Student: The target is a bacterial rubredoxin: MVGLCRLRAYCGLAVDQQIIAMSKTPNAEDLGGKWICIVCAFVYDPVEGDPDSGIEPGTPFADIPDDWECPDCGVTKDDFEPMD
The starting antibody Fv is: VH: EVQLVQSGAEVKKPGSSVKVSCKASGGSFRDSVISWVRQAPGQGLEWMGGILLILDRTNYAQKFQGRVTITADESTSTAYMELSSLRSEDTAVYYCARLQLGGPLSRSWGQGTLVTVSS VL: NFMLTQPHSVSESPGKTVTISCTRSSGSFRSGKVYWYQQRPGSAPTTVIYRGNKRPSGVPDRFSGSIDSSSNSASLTISGLKTEDEADYYCQSAESLLDPGVFGGGTKLTVL

This is the structural model for those sequences.
């Protein structure tokens, strides 16, 4: 079983590196970026979500239900644009 | 901290154009909304137009129909407002104002640029 | 298309309180859209209230803003008036970041 030990050692290093990369906390760019209300300048940060409106942390803007409103001014998603 | 410095006063003849500059310092220039507002002598404030830099999107007041152009140069952190076909009614102090996105959402104002249109 | 109506002038004594109204002719005010500017003679405007009731850094807490939806009006209130508060005051109802709507006609505050 010598070949399996060599494969395990090689796979273990690659898996450890991939596990470290995969276990990184997502930033806003990983979640589709921040979005800005062009009416009042409220910024939706997908890392934070909007929990008071039932939008959990880690929710991309695209996945927010269409009936969601800007918490600051009450406009719909149609008045939001990506910030980059 | 955030400062807007505008170009100097200008005297123009009717029918000509003026281009006023507005140099911003402090914060990220790209994360700005730059608005242009004018004030004729003894009058109130009048919005002319603005630019939202992160979207490269401009909008103009209907009154300035085809006469105003707002641009920005990110490499110099400078916004510009050009007003063409000048008339005596265009005599005013021209202000730029900056809204910094992602920070306190109050507007900073430039010092103003007097443009006098006379023959 | 709407108008913002302000009183042309108001006056009050030092130490007292003044309220400057700003009434919107159609459509509702929203708190995220209302701004107040102070302009002293010969000077550029400065922001004293943003987003209906918030103060920029350096603006004293004696300046406050409010919105009354029943009268469709916004108000700037200045308590403990000082002679340095003598200025023109403009309200603005911004429709969006690139369409700040209109300015009110301005109110001249005299402190006697």
């Amino acid at each position: 079983m010598v070949g399996l030990c060599r494969l395990r050692a090689y796979c273990g290093l690659a898996v450890d590196q991939q596990i470290i990369a995969m276990s990184k906390t997502p930033n806003a760019e990983d979640l589709g970026g921040k979005w800005i209300c062009i009416v009042c300048a409220f910024v939706y940060d997908p890392v934070e979500g909007d929990p008071d409106s039932g939008i959990e942390p880690g929710t991309p803007f695209a996945d927010i239900p269409d009936d969601w409103e800007c918490p600051d001014c009450g406009v719909t998603k149609d008045d939001f644009e990506p910030m980059d | 901290e955030v400062q807007l410095v505008q170009s100097g006063a200008e005297v123009k003849k009717p029918g000509s154009s003026v281009k006023v500059s507005c140099k911003a310092s402090g914060g990220s220039f790209r994360d700005s909304v730059i608005s242009w507002v004018r004030q004729a002598p003894g009058q109130g404030l009048e919005w002319m137009g603005g630019i939202l830099l992160i979207l490269d999107r401009t909008n103009y007041a209907q009154k300035f129909q085809g006469r105003v152009t707002i641009t920005a140069d990110e490499s110099t952190s400078t916004a510009y407002m050009e007003l063409s076909s000048l008339r005596s009614e265009d005599t005013a102090v021209y202000y730029c104002a900056r809204l910094q996105l992602g920070g306190p959402l109050s507007r900073s104002w430039g010092q103003g640029t007097l443009v006098t249109v006379s023959s | 298309n709407f108008m913002l109506t302000q009183p042309h002038s108001v006056s009050e004594s030092p130490g007292k309180t003044v309220t400057i109204s700003c009434t919107r002719s159609s459509g509702s005010f929203r708190s995220g859209k209302v701004y107040w500017y102070q302009q002293r003679p010969g000077s550029a405007p400065t922001t004293v209230i943003y987003r209906g009731n918030k103060r920029p850094s350096g603006v004293p807490d004696r300046f406050s803003g409010s919105i009354d939806s029943s009268s469709n009006s916004a108000s700037l209130t200045i308590s403990g008036l000082k002679t340095e508060d003598e200025a023109d005051y403009y309200c603005q109802s911004a429709e969006s970041l690139l369409d700040p709507g209109v300015f009110g006609g301005g109110t001249k505050l005299t402190v006697l």
Where do they meet?

Tutor: Structures and binding effects alike are computed, not measured, and may be mistaken. Numbering runs sequentially along each chain; antibody residues carry VH or VL, and the rest are the target's. The site combines a hydrophobic stretch, Ile36 to Ala41, with Cys73, Met83 and acidic residues including Asp72 and Glu81.

Student: What happens with VH R57K and VL G32P?

Tutor: VH Arg57 forms a salt bridge with Glu81, and VL Gly32 grazes Cys40. The pair is predicted to be neutral, so the start remains the working design. The proline meets Cys73, but the lysine makes no lasting contact and VH Leu105 leaves Ala41. Gains and losses may cancel.

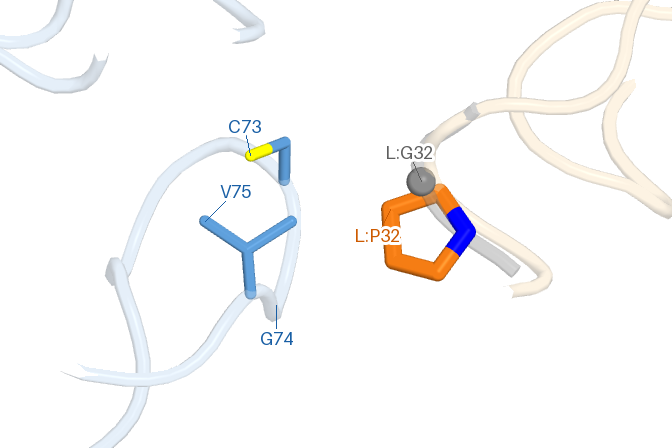
VL G32P near Cys73, Gly74 and Val75, with the old residue overlaid in gray, the new in orange and the target in blue. In every panel, a dashed line is a polar contact in that particular model; only those that persist from model to model count as bonds in the text.

Student: And VL G32P alone?

Tutor: Replacing that glycine beside Cys40 leaves the modelled interaction about as strong, and the swap is dropped. Proline lies against Cys73, Gly74 and Val75, perhaps offset by VH Ile54 losing Met83 and VH Leu105 losing Ala41.

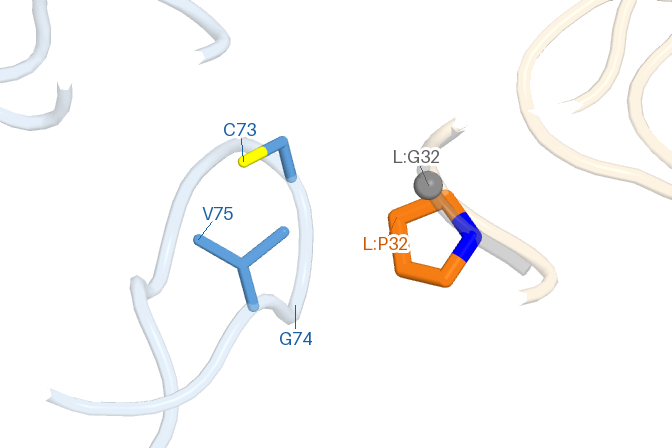
VL G32P beside Cys73, Gly74 and Val75.

Student: What about VL K33Q/A94G?

Tutor: VL Lys33 rests on Val39; VL Ala94 has no consistent contact. The modelled interface improves, making this the working design. Glutamine still meets Val39, and glycine adds no contact. Removing a charge beside a hydrophobic residue may help, but neither swap is isolated.

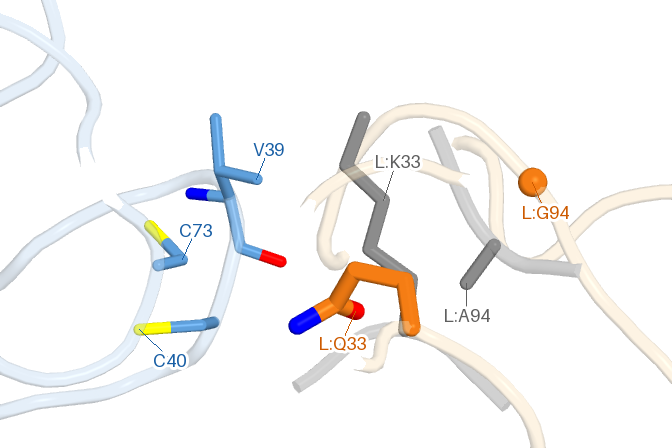
VL K33Q/A94G with Val39, Cys40 and Cys73.

Student: How does VL E95Q/S96D fare?

Tutor: Both old residues brush Val39, and the serine also skims Ile38. Predicted binding hardly changes, so neither swap stays. The aspartate settles against Val39 and VL Arg51 against Cys40, without evident benefit.

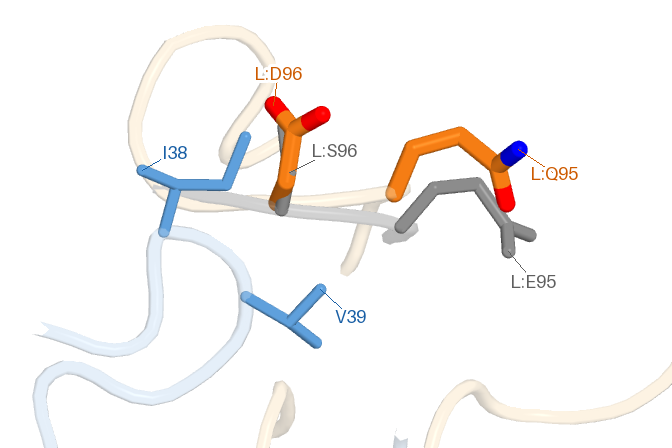
VL E95Q/S96D beside Ile38 and Val39.

Student: What does VL G32P do in the current working design?

Tutor: Here the glycine has no stable contact. This design is predicted to bind more tightly, and the swap is kept. Proline nestles against Val39, Cys40 and Cys73, while VL Arg30 gains a salt bridge to Asp79 and VL Arg51 loses its bridge to Asp72. Since the same swap is neutral earlier, VL K33Q/A94G may let the nonpolar ring sit differently.

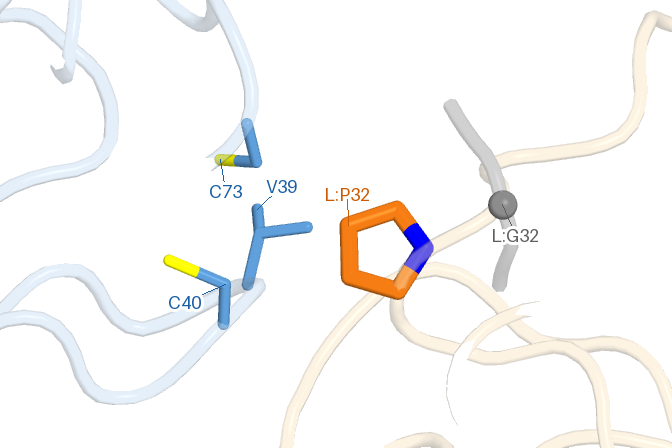
VL G32P with Val39, Cys40 and Cys73.

Student: And VL E95R/L97K?

Tutor: VL Glu95 grazes Val39. VL Leu97 lies against Ile38 and Ala41, with a backbone hydrogen bond to Ile38. The modelled interface deteriorates sharply, and the pair is rejected. No reliable binding arrangement emerges, so new contacts are unknown. Positive charges may suit this hydrophobic patch poorly.

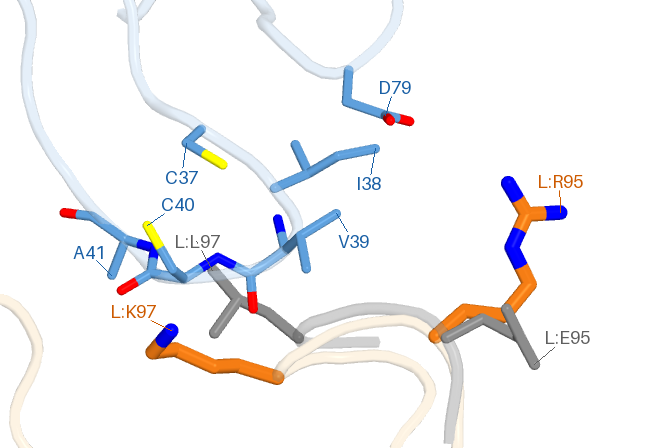
VL E95R/L97K laid onto the earlier pose, near Ile38, Val39, Ala41 and Asp79.

Student: What comes of VL S28E/N53D?

Tutor: Neither old residue holds a target contact. The predicted effect is negligible, and the working design stands. Neither new acid engages the target, which probably explains it.

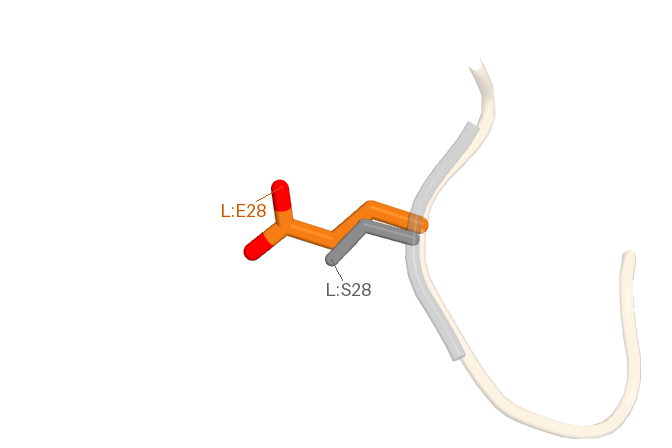
VL S28E, with no target residue close enough to draw.

Student: How about VH I54L?

Tutor: VH Ile54 leans on Met83. The swap is predicted to be neutral and is set aside. Leucine, similarly hydrophobic, keeps that contact. VL Arg30 loses Asp79 and VL Pro32 loses Val39 and Cys73, at no apparent cost.

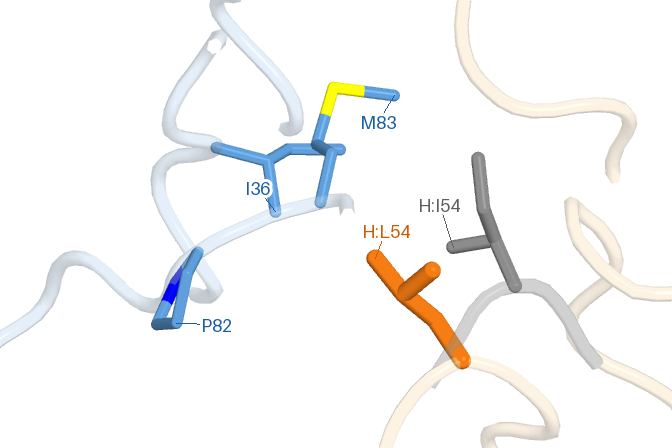
VH I54L near Ile36, Pro82 and Met83.

Student: What about VH L52W/R57K/R107P?

Tutor: Of the old residues, only VH Arg57 consistently engages the target, pairing with Glu81. The modelled interaction gets stronger, and all three swaps carry forward. Tryptophan covers Ile36 and Ile38, lysine keeps the salt bridge, and proline makes no lasting contact. VL Pro32 loses Cys40, and VL Leu97 its packing against Ile38. The large ring plausibly reaches hydrophobic surface that leucine misses, though its share is uncertain.

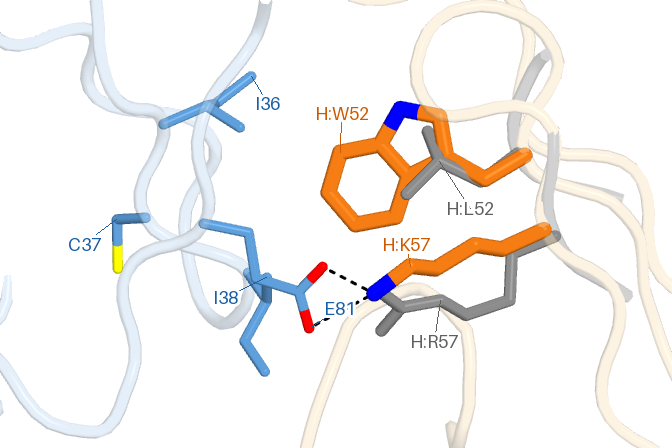
VH L52W/R57K with Ile36, Ile38 and Glu81.

Student: And VH I54V/L55V?

Tutor: VH Ile54 now only skims Met83, while VH Leu55 rests on Ile36. The predicted effect is negative, so both stay as they are. VH Val54 meets Met83 and forms a backbone hydrogen bond with Asp84, but VH Val55 merely brushes Ile36, Glu81 and Pro82. VL contacts shift both ways. Shorter reach toward Ile36 may outweigh the gains.

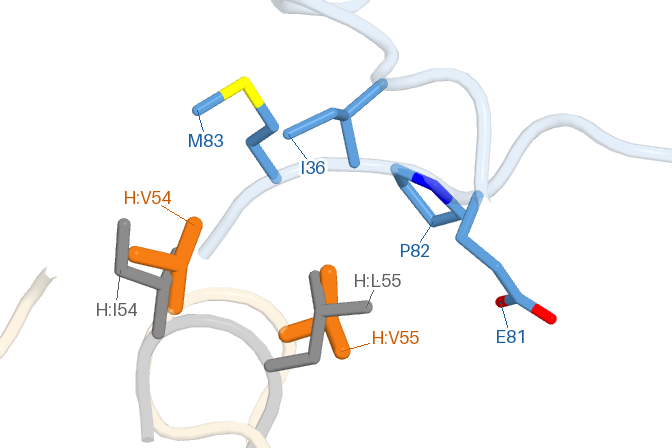
VH I54V/L55V near Ile36, Glu81, Pro82 and Met83.

Student: What does VH I54L do alongside VL S96T?

Tutor: The isoleucine grazes Met83, and the serine sits against Ile38. The pair is predicted to be beneficial and joins the working design. Both replacements keep those contacts, while VL Pro32 regains Cys40 and VL Leu97 regains its packing against Ile38. Threonine's extra methyl might settle the loop, but either swap could contribute.

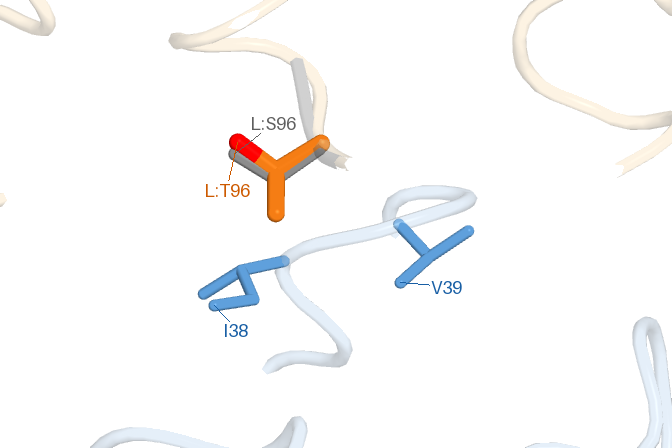
VL S96T beside Ile38 and Val39.

Student: How does VH W52S fare with VL R51N/L97V?

Tutor: VH Trp52 covers Ile36 and Ile38, VL Arg51 brushes Cys40 and Asp72, and VL Leu97 spans Ile38, Val39 and Ala41. This design is predicted to bind more weakly and is discarded. Serine and asparagine hold no contacts, and valine retains only Ile38, including the backbone bond. VH Leu55 loses Ile36, though VH Leu105 gains Cys40. Reduced hydrophobic coverage is the likely cost.

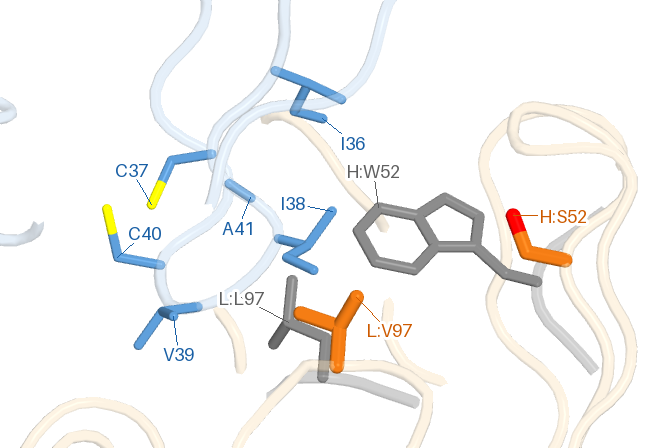
VH W52S and VL L97V along Ile36 to Ala41.

Student: And VH L101F with VL P32W?

Tutor: VH Leu101 lightly touches Ile36 and Ala41; VL Pro32 sits against Val39 and Cys40. The modelled interaction gets much weaker, so neither swap is kept. Phenylalanine meets Ile36 and Ala41 more fully, but tryptophan finds no stable contact, and packing by VL Arg30 on Val39 and VL Leu97 on Ile38 disappears. The bulky tryptophan may not fit where proline does.

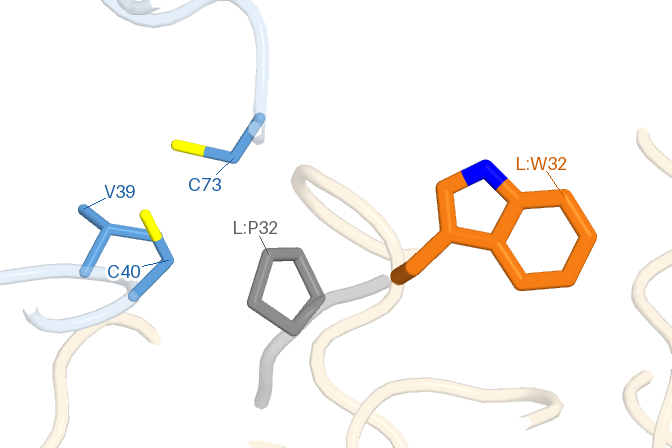
VL P32W near Val39, Cys40 and Cys73.

Student: What happens with VH W52Y/K57N?

Tutor: The tryptophan lies across Ile36 and Ile38, and the lysine pairs with Glu81. The pair is predicted to be strongly deleterious, leaving the working design unchanged. Tyrosine only skims Ile36, and uncharged asparagine loses Glu81. Losing packing and the salt bridge together may explain the drop.

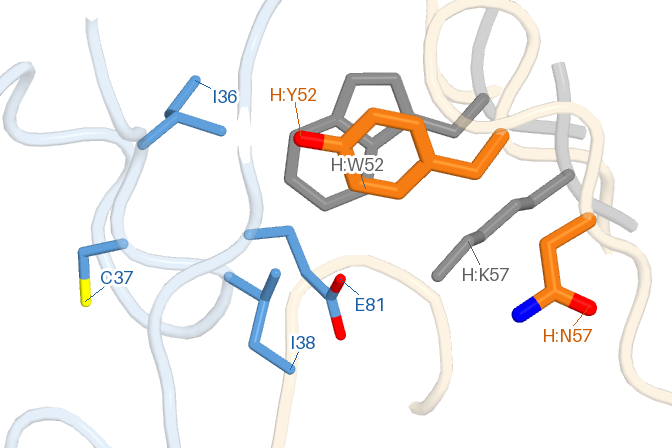
VH W52Y/K57N with Ile36, Ile38 and Glu81.

Student: What about VH W52F with VL S31K?

Tutor: VH Trp52 covers the same isoleucines, while VL Ser31 has no regular partner. Predicted binding is about level, and the swaps are not adopted. Phenylalanine just grazes Ile36, and the lysine adds no contact. The contacts don't explain this tolerance, but it suggests that the previous drop involves the lost salt bridge or tyrosine's hydroxyl.

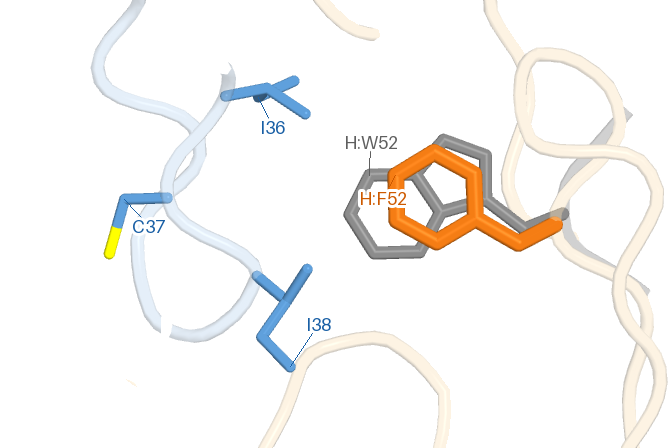
VH W52F beside Ile36, Cys37 and Ile38.

Student: Which design is best overall?

Tutor: The one carrying VH L52W/I54L/R57K/R107P and VL G32P/K33Q/A94G/S96T. It is predicted to bind far more tightly than the start, with a confidently modelled interface: VH: EVQLVQSGAEVKKPGSSVKVSCKASGGSFRDSVISWVRQAPGQGLEWMGGIWLLLDKTNYAQKFQGRVTITADESTSTAYMELSSLRSEDTAVYYCARLQLGGPLSPSWGQGTLVTVSS VL: NFMLTQPHSVSESPGKTVTISCTRSSGSFRSPQVYWYQQRPGSAPTTVIYRGNKRPSGVPDRFSGSIDSSSNSASLTISGLKTEDEADYYCQSGETLLDPGVFGGGTKLTVL

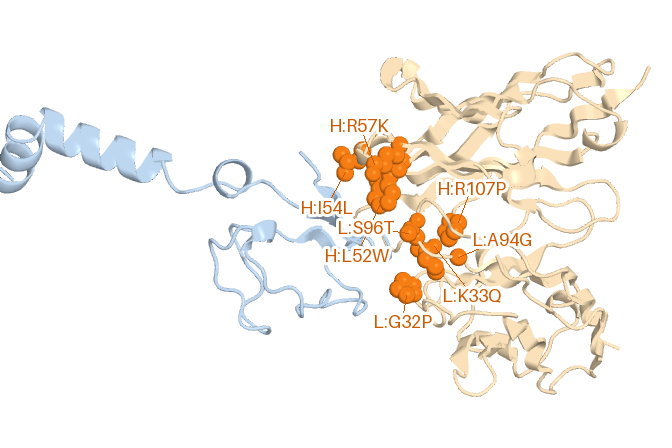
The final complex, with the target pale blue, the binder pale orange and changed side chains as orange spheres.

Student: So what does this target want from a binder?

Tutor: The predictions favor nonpolar cover from Ile36 to Ala41. That means tryptophan at VH 52, with phenylalanine apparently tolerated, and leucines at VH 55, VH 105 and VL 97, the last also bonding to Ile38's backbone. VL Thr96 lies against Ile38. A compact VL Pro32 suits Val39 and Cys40 once VL K33Q/A94G is present, and that glutamine hydrogen-bonds to Val39's backbone. At the acidic edges, positive side chains form salt bridges: VH Lys57 with Glu81, and VL Arg30 with Asp79.

The predictions disfavor positive charges at VL 95 and 97, bulk at VL 32, shorter side chains over the hydrophobic stretch, and losing the Glu81 bridge along with aromatic packing. Each warning comes from combined swaps, so individual blame remains an inference.